Target, the bacterial UPF0102 protein C0603_09020: MSLLFGNKGEKKATDFLKKKGYKLLDKNYRCKYGEIDIIMEIGDILVFIEVKARSSEKYGLGYESVTTSKQEKLLKTAQTYMSENGERAARFDVVSIDGDKITHIENAF

Starting nanobody: DVQLVESGGGLVQAGGSLGLSCAASGTISKILFTGWYRQAPGKQREMVATSVSSSLLAYADSAKGRFTISRDNAKNTVYLQMNSLKPEDTAVYYCNYLITTRNGPEQDYWGQGTQVTVSS

Modelled complex:
């Protein structure tokens, strides 16, 4: 998947979540441990989001495709963000995009 | 400059429970990441449970619903409560801390490991 197609998937995820009342804080946040695609908030909760441009047609597989190695990097990256921006209650979500179908998995890991 | 002290482990029958702990001491400015890993003979080390806060946790599928990671920030100690243990949980368990010190870069620290053996 090209970088251009990844950015369009992230825009779709952002727009979808904004309609659900999420507020965008940052996107494509990077540090030495990794990257987080989208960072949003809903109420008092900080939400770190991984976008999958394609998922299996089997429901629930989106969060299963995030390997433990990837999860470790995402957690370290999220902690780096919170060290810079303030500690808050937080979670990781996955947004899976398969054409026009958008699946949002809260607390994916 | 940072030392880890693991405790817990041992021999337990299938279905039983064990609690592991790992205390970090020394010059610690901030604990960025902590977790438990395990390695069975002939296998690669694998993540069991990790934490960066009380609300931002990750568990391996094999641990979900049976194991609970927790931490006591006042004691710089991370715990792993293991319930409903199975023979396939038999492994050496290692704690890991990613820590900043006052004047140093972030560094990973690993415990020496504690054996958990689950008999059938």
């Amino acid at each position: 998947m090209s970088l251009l197609f990844g950015n369009k998937g992230e825009k779709k995820a952002t727009d979808f979540l904004k309609k659900k009342g999420y507020k965008l804080l940052d996107k494509n946040y990077r540090c030495k441990y990794g990257e987080i695609d989208i960072i949003m908030e809903i109420g008092d909760i900080l939400v770190f989001i991984e976008v999958k441009a394609r998922s299996s047609e089997k429901y629930g597989l989106g969060y299963e495709s995030v390997t433990t190695s990837k999860q470790e990097k995402l957690l370290k990256t999220a902690q780096t963000y919170m060290s810079e921006n303030g500690e808050r209650a937080a979670r990781f979500d996955v947004v899976s995009i398969d054409g026009d179908k958008i699946t949002h998995i809260e607390n994916a890991f | 400059d940072v030392q880890l002290v693991e405790s817990g482990g041992g021999l337990v029958q299938a279905g039983g429970s064990l609690g592991l702990s790992c205390a970090a001491s020394g010059t610690i400015s901030k604990i960025l990441f902590t977790g438990w890993y395990r390695q069975a003979p002939g296998k690669q080390r694998e993540m069991v449970a990790t934490s960066v806060s009380s609300s931002l946790l990750a568990y391996a599928d094999s641990a979900k619903g049976r194991f609970t990671i927790s931490r006591d920030n006042a004691k710089n100690t991370v715990y792993l409560q293991m319930n409903s243990l199975k023979p396939e949980d038999t492994a050496v368990y290692y704690c890991n801390y990613l820590i900043t010190t006052r004047n140093g870069p972030e560094q990973d620290y690993w415990g020496q490991g504690t054996q958990v053996t689950v008999s059938s």

The site centred on a target helix carrying E72, L75, K76 and Q79. Binder L32, F33 and V52 lay against it, with framework Y37 and M47 at the E72 end. In CDR2, binder S55 and L56 reached the target strand at A90–F92. Binder K30 formed a salt bridge with target E87, while L98 and E106 in CDR3 met the target loop at K32 and Y33. Residues are numbered sequentially along each chain, not by an antibody scheme. All structures and binding outcomes here were computed, not measured. Each candidate was built from and compared with the best design so far, the incumbent.

The first candidate carried T101→S, at a CDR3 position with no stable target contact. The predicted effect was negative. No reliable pose emerged, and the contacts did not explain why losing this methyl group mattered.

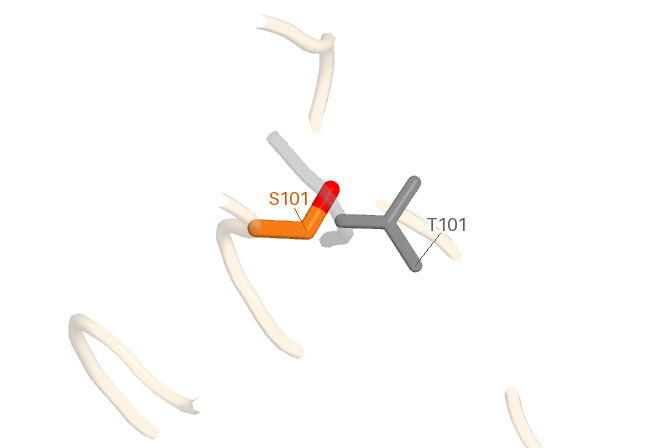
T101→S, with no target residue near enough to draw; close-ups show old side chains in gray, new ones in orange and target residues in blue. These views use one predicted model apiece and draw its polar contacts as dashes; the text follows the consensus of the predictions, so the two can differ.

V52→H replaced a CDR2 valine resting against target L75 and Q79. The modelled interaction got much weaker. The binder could not be placed with confidence, perhaps because a larger, polar ring fitted poorly against the leucine.

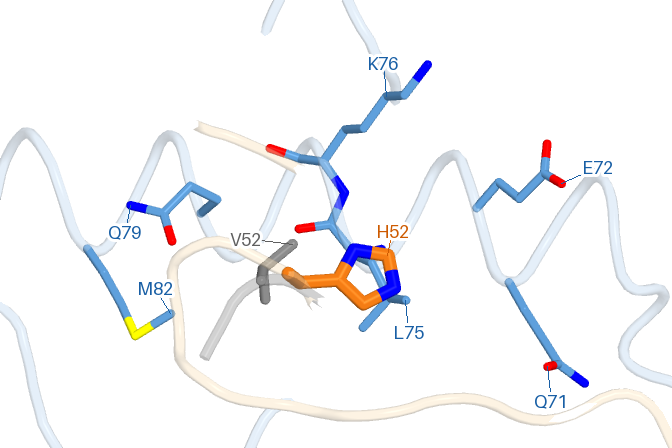
V52→H laid onto the earlier pose, with target L75, Q79 and M82.

T50→R altered a CDR2 threonine that only grazed target L75. This candidate was far less likely to bind, by the model. Its pose was uncertain; a long, charged side chain may have lacked room beside the helix.

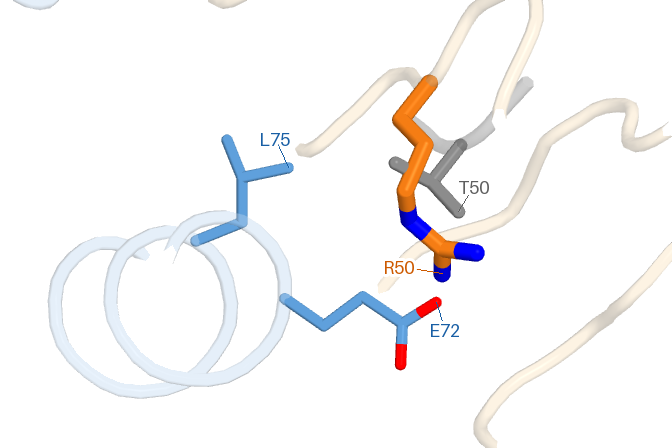
T50→R with target E72 and L75.

Next came A58→G + L98→Q + E106→R. The alanine had brushed target Q71, L75 and F109, the leucine had contacted Y33 and K76, and the glutamate had paired with K32 and touched Y33. The set was predicted to be strongly deleterious, and gave no dependable pose. Arginine facing a lysine could have been repulsive, and glutamine gave up hydrophobic surface, but the effects could not be separated.

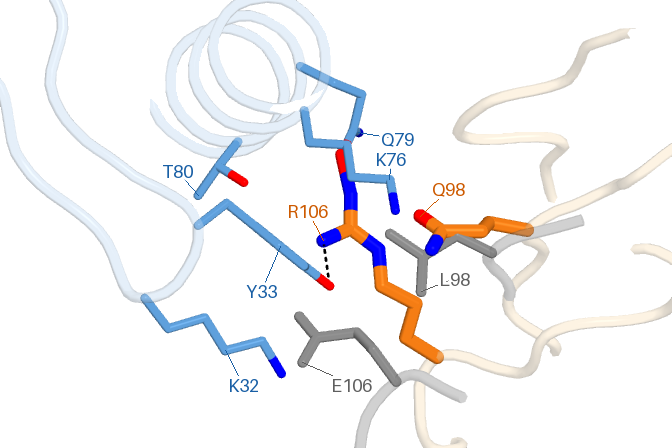
E106→R and L98→Q with target K32, Y33 and K76.

Y59→F removed the hydroxyl from a CDR2 residue in marginal contact with target Q71. It outperformed the starting design in silico and became the incumbent. Phenylalanine touched Q71 just as lightly, so the contacts left the gain unexplained.

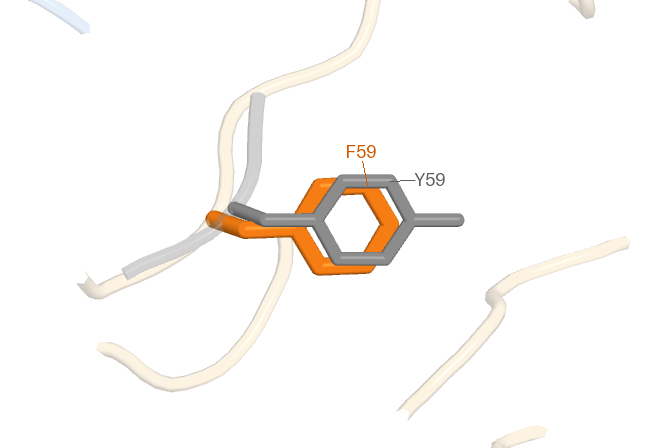
Y59→F, with no target residue near enough to draw.

In S55→D + F59→H + D108→K, the serine had hydrogen-bonded to the backbone of target A90, while the other two had skimmed Q71 and K76, respectively. The predicted effect was strongly negative. No convincing pose remained. Aspartate lacks serine's hydroxyl donor and lysine would bring like charge near K76, so either could have contributed.

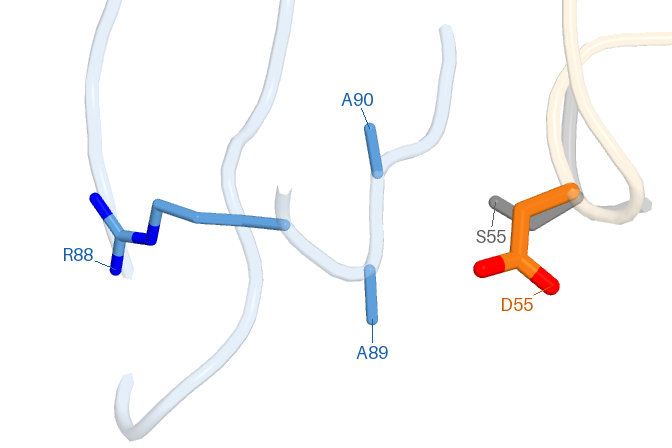
S55→D with target R88, A89 and A90.

I31→P changed a CDR1 residue that had no persistent target contact. The modelled interaction got stronger, and the change was kept. Proline made no lasting contact either, but the pose shifted: binder F33 now met target Q79, S53 met E87, and T100 met Y33. By restricting the backbone, proline may have favored a loop shape that seated the binder better.

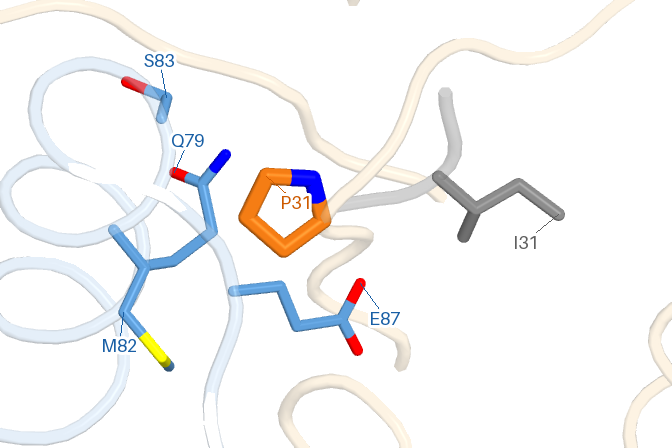
I31→P, the old binder laid onto the new pose, with target Q79, M82, S83 and E87.

T100→D replaced a CDR3 threonine that now lay against target Y33, its backbone hydrogen-bonded to Q79 and S83. The candidate underperformed by a wide margin in silico. Its placement was unresolved, possibly because a carboxylate was costly to bury between the tyrosine and the helix.

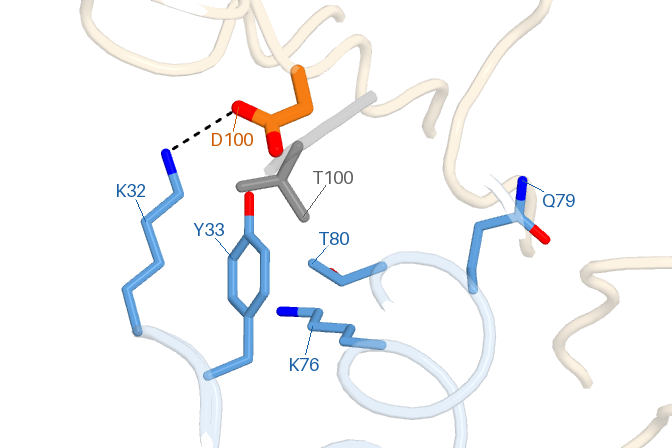
T100→D with target Y33, K76, Q79 and T80.

R102→T shortened a CDR3 arginine that leaned on target Y29 and made a backbone hydrogen bond to E84. Binding became much less likely, by the model. Threonine hydrogen-bonded to E84 but missed Y29, and binder T100 lost its backbone bonds to the helix. Binder G104 and E106 gained contacts with target K32 and Y33, suggesting that the loop had resettled without arginine's reach to anchor it.

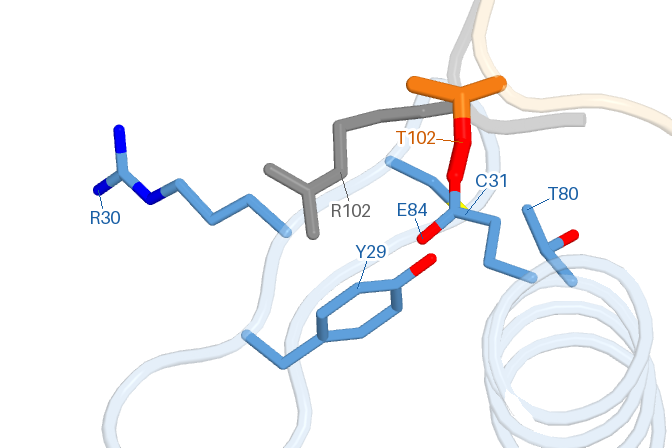
R102→T with target Y29, R30, C31 and E84.

I99→F enlarged a CDR3 residue at the fringe of target Q79. It was predicted to be highly deleterious. The ring found no consistent partner and binder S53 lost target E87, so the added bulk apparently brought nothing in this setting.

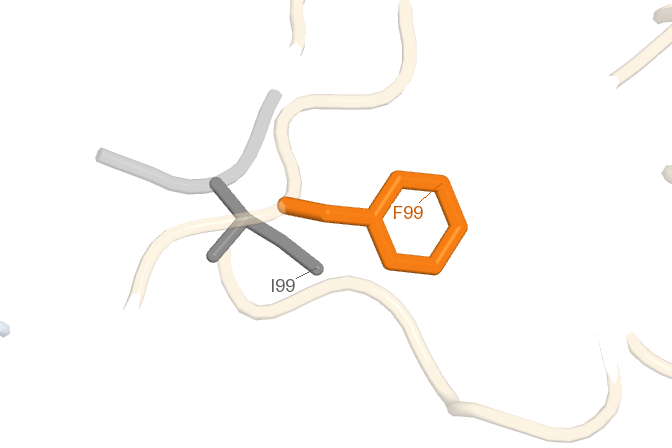
I99→F, the old binder laid onto the new pose, with no target residue near enough to draw.

Another candidate combined S51→F + V52→W + G104→E. The serine had grazed target L75, the valine had contacted L75, Q79 and M82, and the glycine had no regular partner. The modelled interaction weakened sharply, leaving no trustworthy pose. Crowding at the helix would be consistent with the histidine result at 52, although no change was isolated.

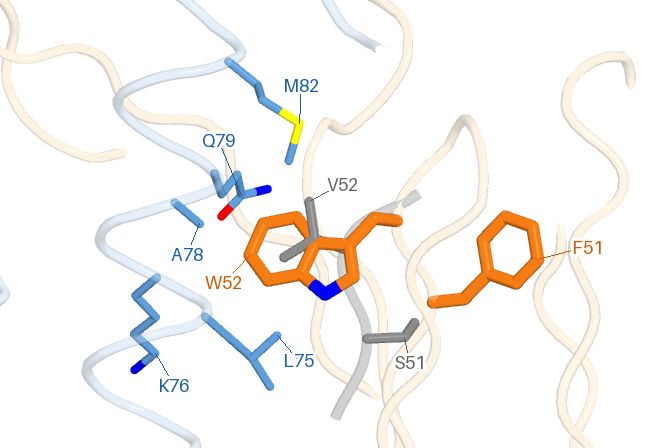
V52→W and S51→F with target L75, A78, Q79 and M82.

K30→S + I99→F + T101→S altered residues that touched the target only lightly: the lysine by now at E87, the isoleucine at Q79, and the threonine at T80 and S83. The combination was predicted to be beneficial and became the incumbent. Binder S30 hydrogen-bonded to target E87, F99 rested on S83, and S101 and R102 pressed against E84, although S53 lost E87. Both CDR3 changes had underperformed singly in earlier designs, so their value seemed to depend on context. K30→S was never tested alone and could not be given the credit.

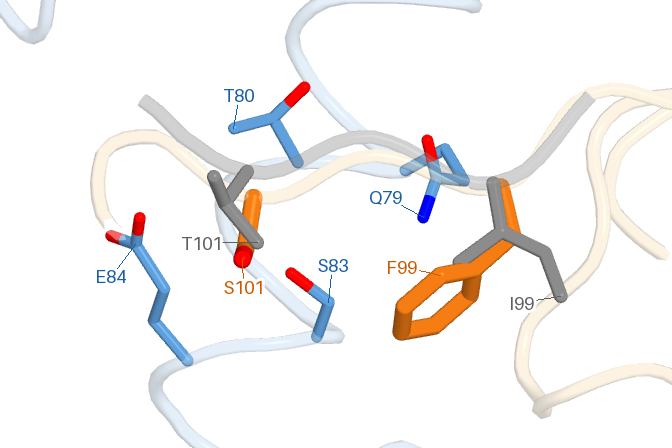
T101→S and I99→F with target Q79, T80, S83 and E84.

With F33→L + R102→N + N103→H, the phenylalanine had covered target L75, K76 and Q79, and the asparagine had brushed E84. The arginine had spanned target Y29, R30 and C31 and formed a salt bridge with E84. The predicted effect was large and negative. The replacements kept the same partners, but the salt bridge disappeared, as did the bond from binder S30 to target E87. Binder V52 gained target M82. Lost charge at 102 or a smaller surface at 33 may have mattered.

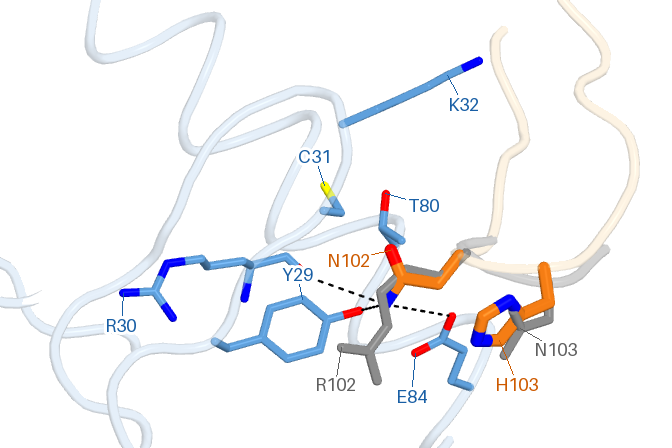
R102→N and N103→H with target Y29, R30, C31 and E84.

P31→I + S101→R + E106→D followed. In this incumbent, the proline nestled against target M82, S83 and E87, with a backbone hydrogen bond to Q79. The serine touched target E84, and the glutamate bonded to K32 and Y33. The candidate fell far behind in silico. Aspartate preserved its bonds, but neither I31 nor R101 held a contact. The pose shifted, with binder F33 trading target Q79 for E72 and S30 losing E87, plausibly in part because the proline's restraint was gone.

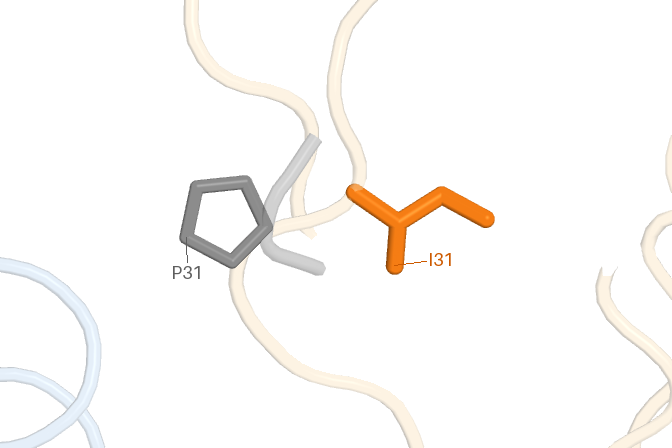
P31→I, the old binder laid onto the new pose, with no target residue near enough to draw.

P31→Y alone replaced the same proline at the end of the target helix. The modelled interaction got weaker. Tyrosine retained none of the proline's contacts, and binder A58 left target Q71 while V52 gained M82. A compact, constrained residue seemed to suit this position better than a large ring.

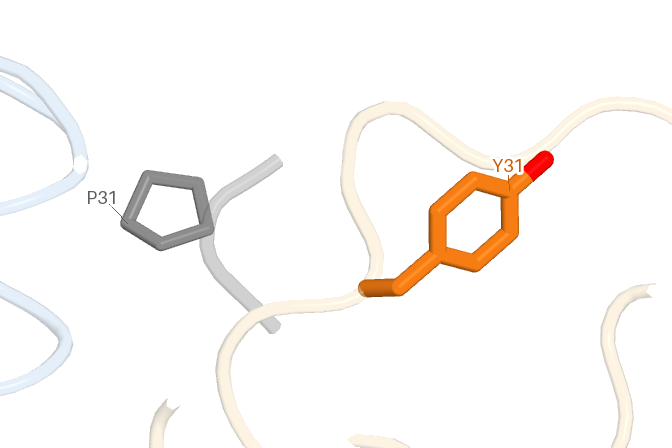
P31→Y, the old binder laid onto the new pose, with no target residue near enough to draw.

P31→E + A58→H + T100→S changed that proline, an alanine lying on target Q71 and L75, and the threonine held by target Y33, Q79 and S83. The model made binding far less likely. S100 kept the threonine's contacts, and H58 added target T68 and a hydrogen bond to Q71. E31, however, sat close to the like charge of target E87. Repulsion and the loss of proline were plausible causes, though not separable from the other changes.

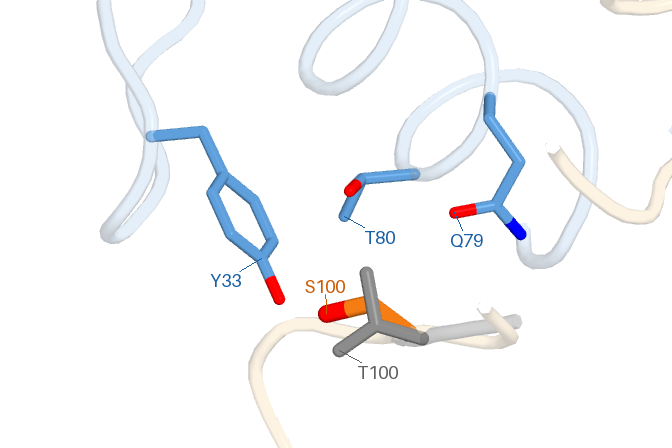
T100→S with target Y33, Q79 and T80.

L57→S replaced a CDR2 leucine in glancing contact with target L75 and F109. It was predicted to be deleterious. Serine kept those faint contacts, and binder V52 and S53 even gained target M82 and E87, so the contacts offered no explanation.

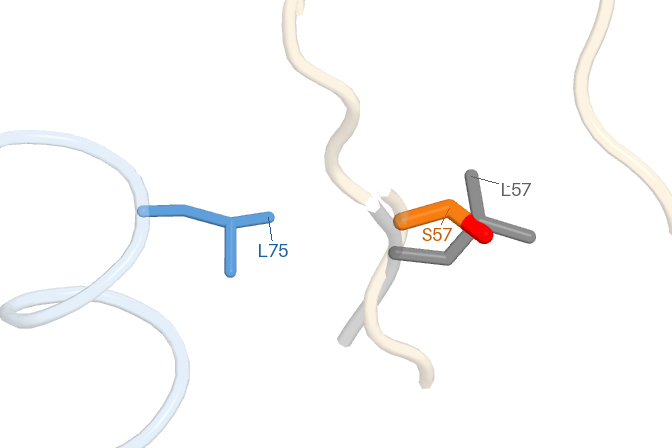
L57→S with target L75.

R102→D reversed the charge of the arginine linking target Y29–C31 to E84. It underperformed the incumbent in silico. Aspartate kept the backbone bond to E84 but faced its negative charge and lost the strand. Binder S30 released target E87 as S53 engaged it, and L56 gained L75. Because neutral threonine had also fared poorly, arginine's length probably mattered as well as its charge.

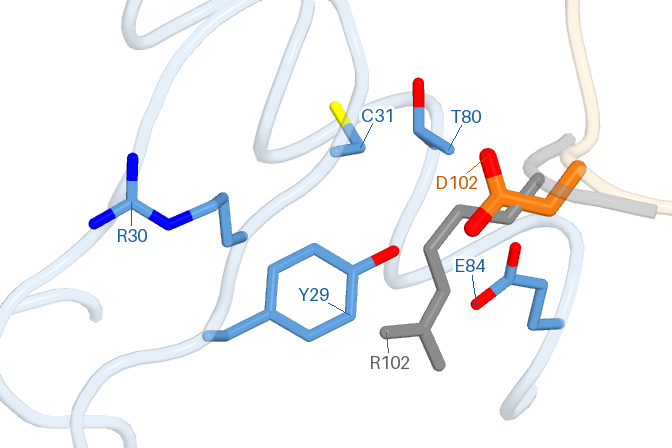
R102→D with target Y29, R30, C31 and E84.

The best design carried K30→S + I31→P + Y59→F + I99→F + T101→S. It far outperformed the starting nanobody in silico, and its interface was predicted with confidence.

Final nanobody: DVQLVESGGGLVQAGGSLGLSCAASGTISSPLFTGWYRQAPGKQREMVATSVSSSLLAFADSAKGRFTISRDNAKNTVYLQMNSLKPEDTAVYYCNYLFTSRNGPEQDYWGQGTQVTVSS

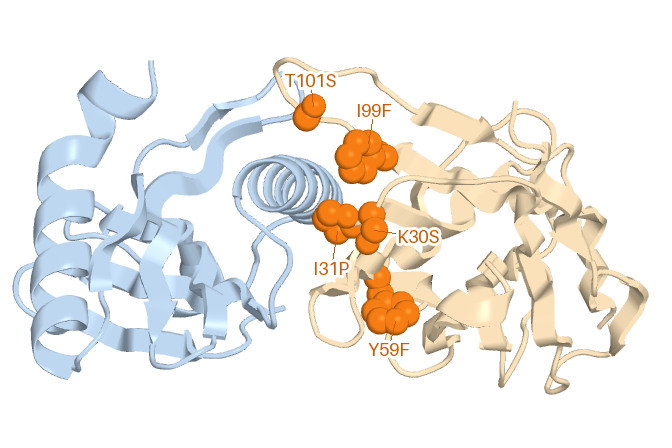
The final complex, with the target pale blue, the binder pale orange and side chains that differ from the start as orange spheres.

The predictions favored hydrophobic cover of the target helix around L75, K76 and Q79, supplied by binder F33 and a compact V52, with proline at 31 against the helix end. In CDR3, they favored uncharged T100 beside target Y33, a long, positive R102 linking target Y29–C31 to E84, and an acidic residue at 106 facing target K32. Binder S30, F99 and S101 were supported only as a set, and F59 helped for no evident reason. Binder Y37 and M47 at target E72, S55 and L56 on the A90–F92 strand, and L98 on Y33 and K76 persisted, but were not tested individually. The predictions argued against larger residues at binder 50 and 52, replacing P31, shortening R102, serine at 57, and acidic side chains at 100 or near target E84 and E87.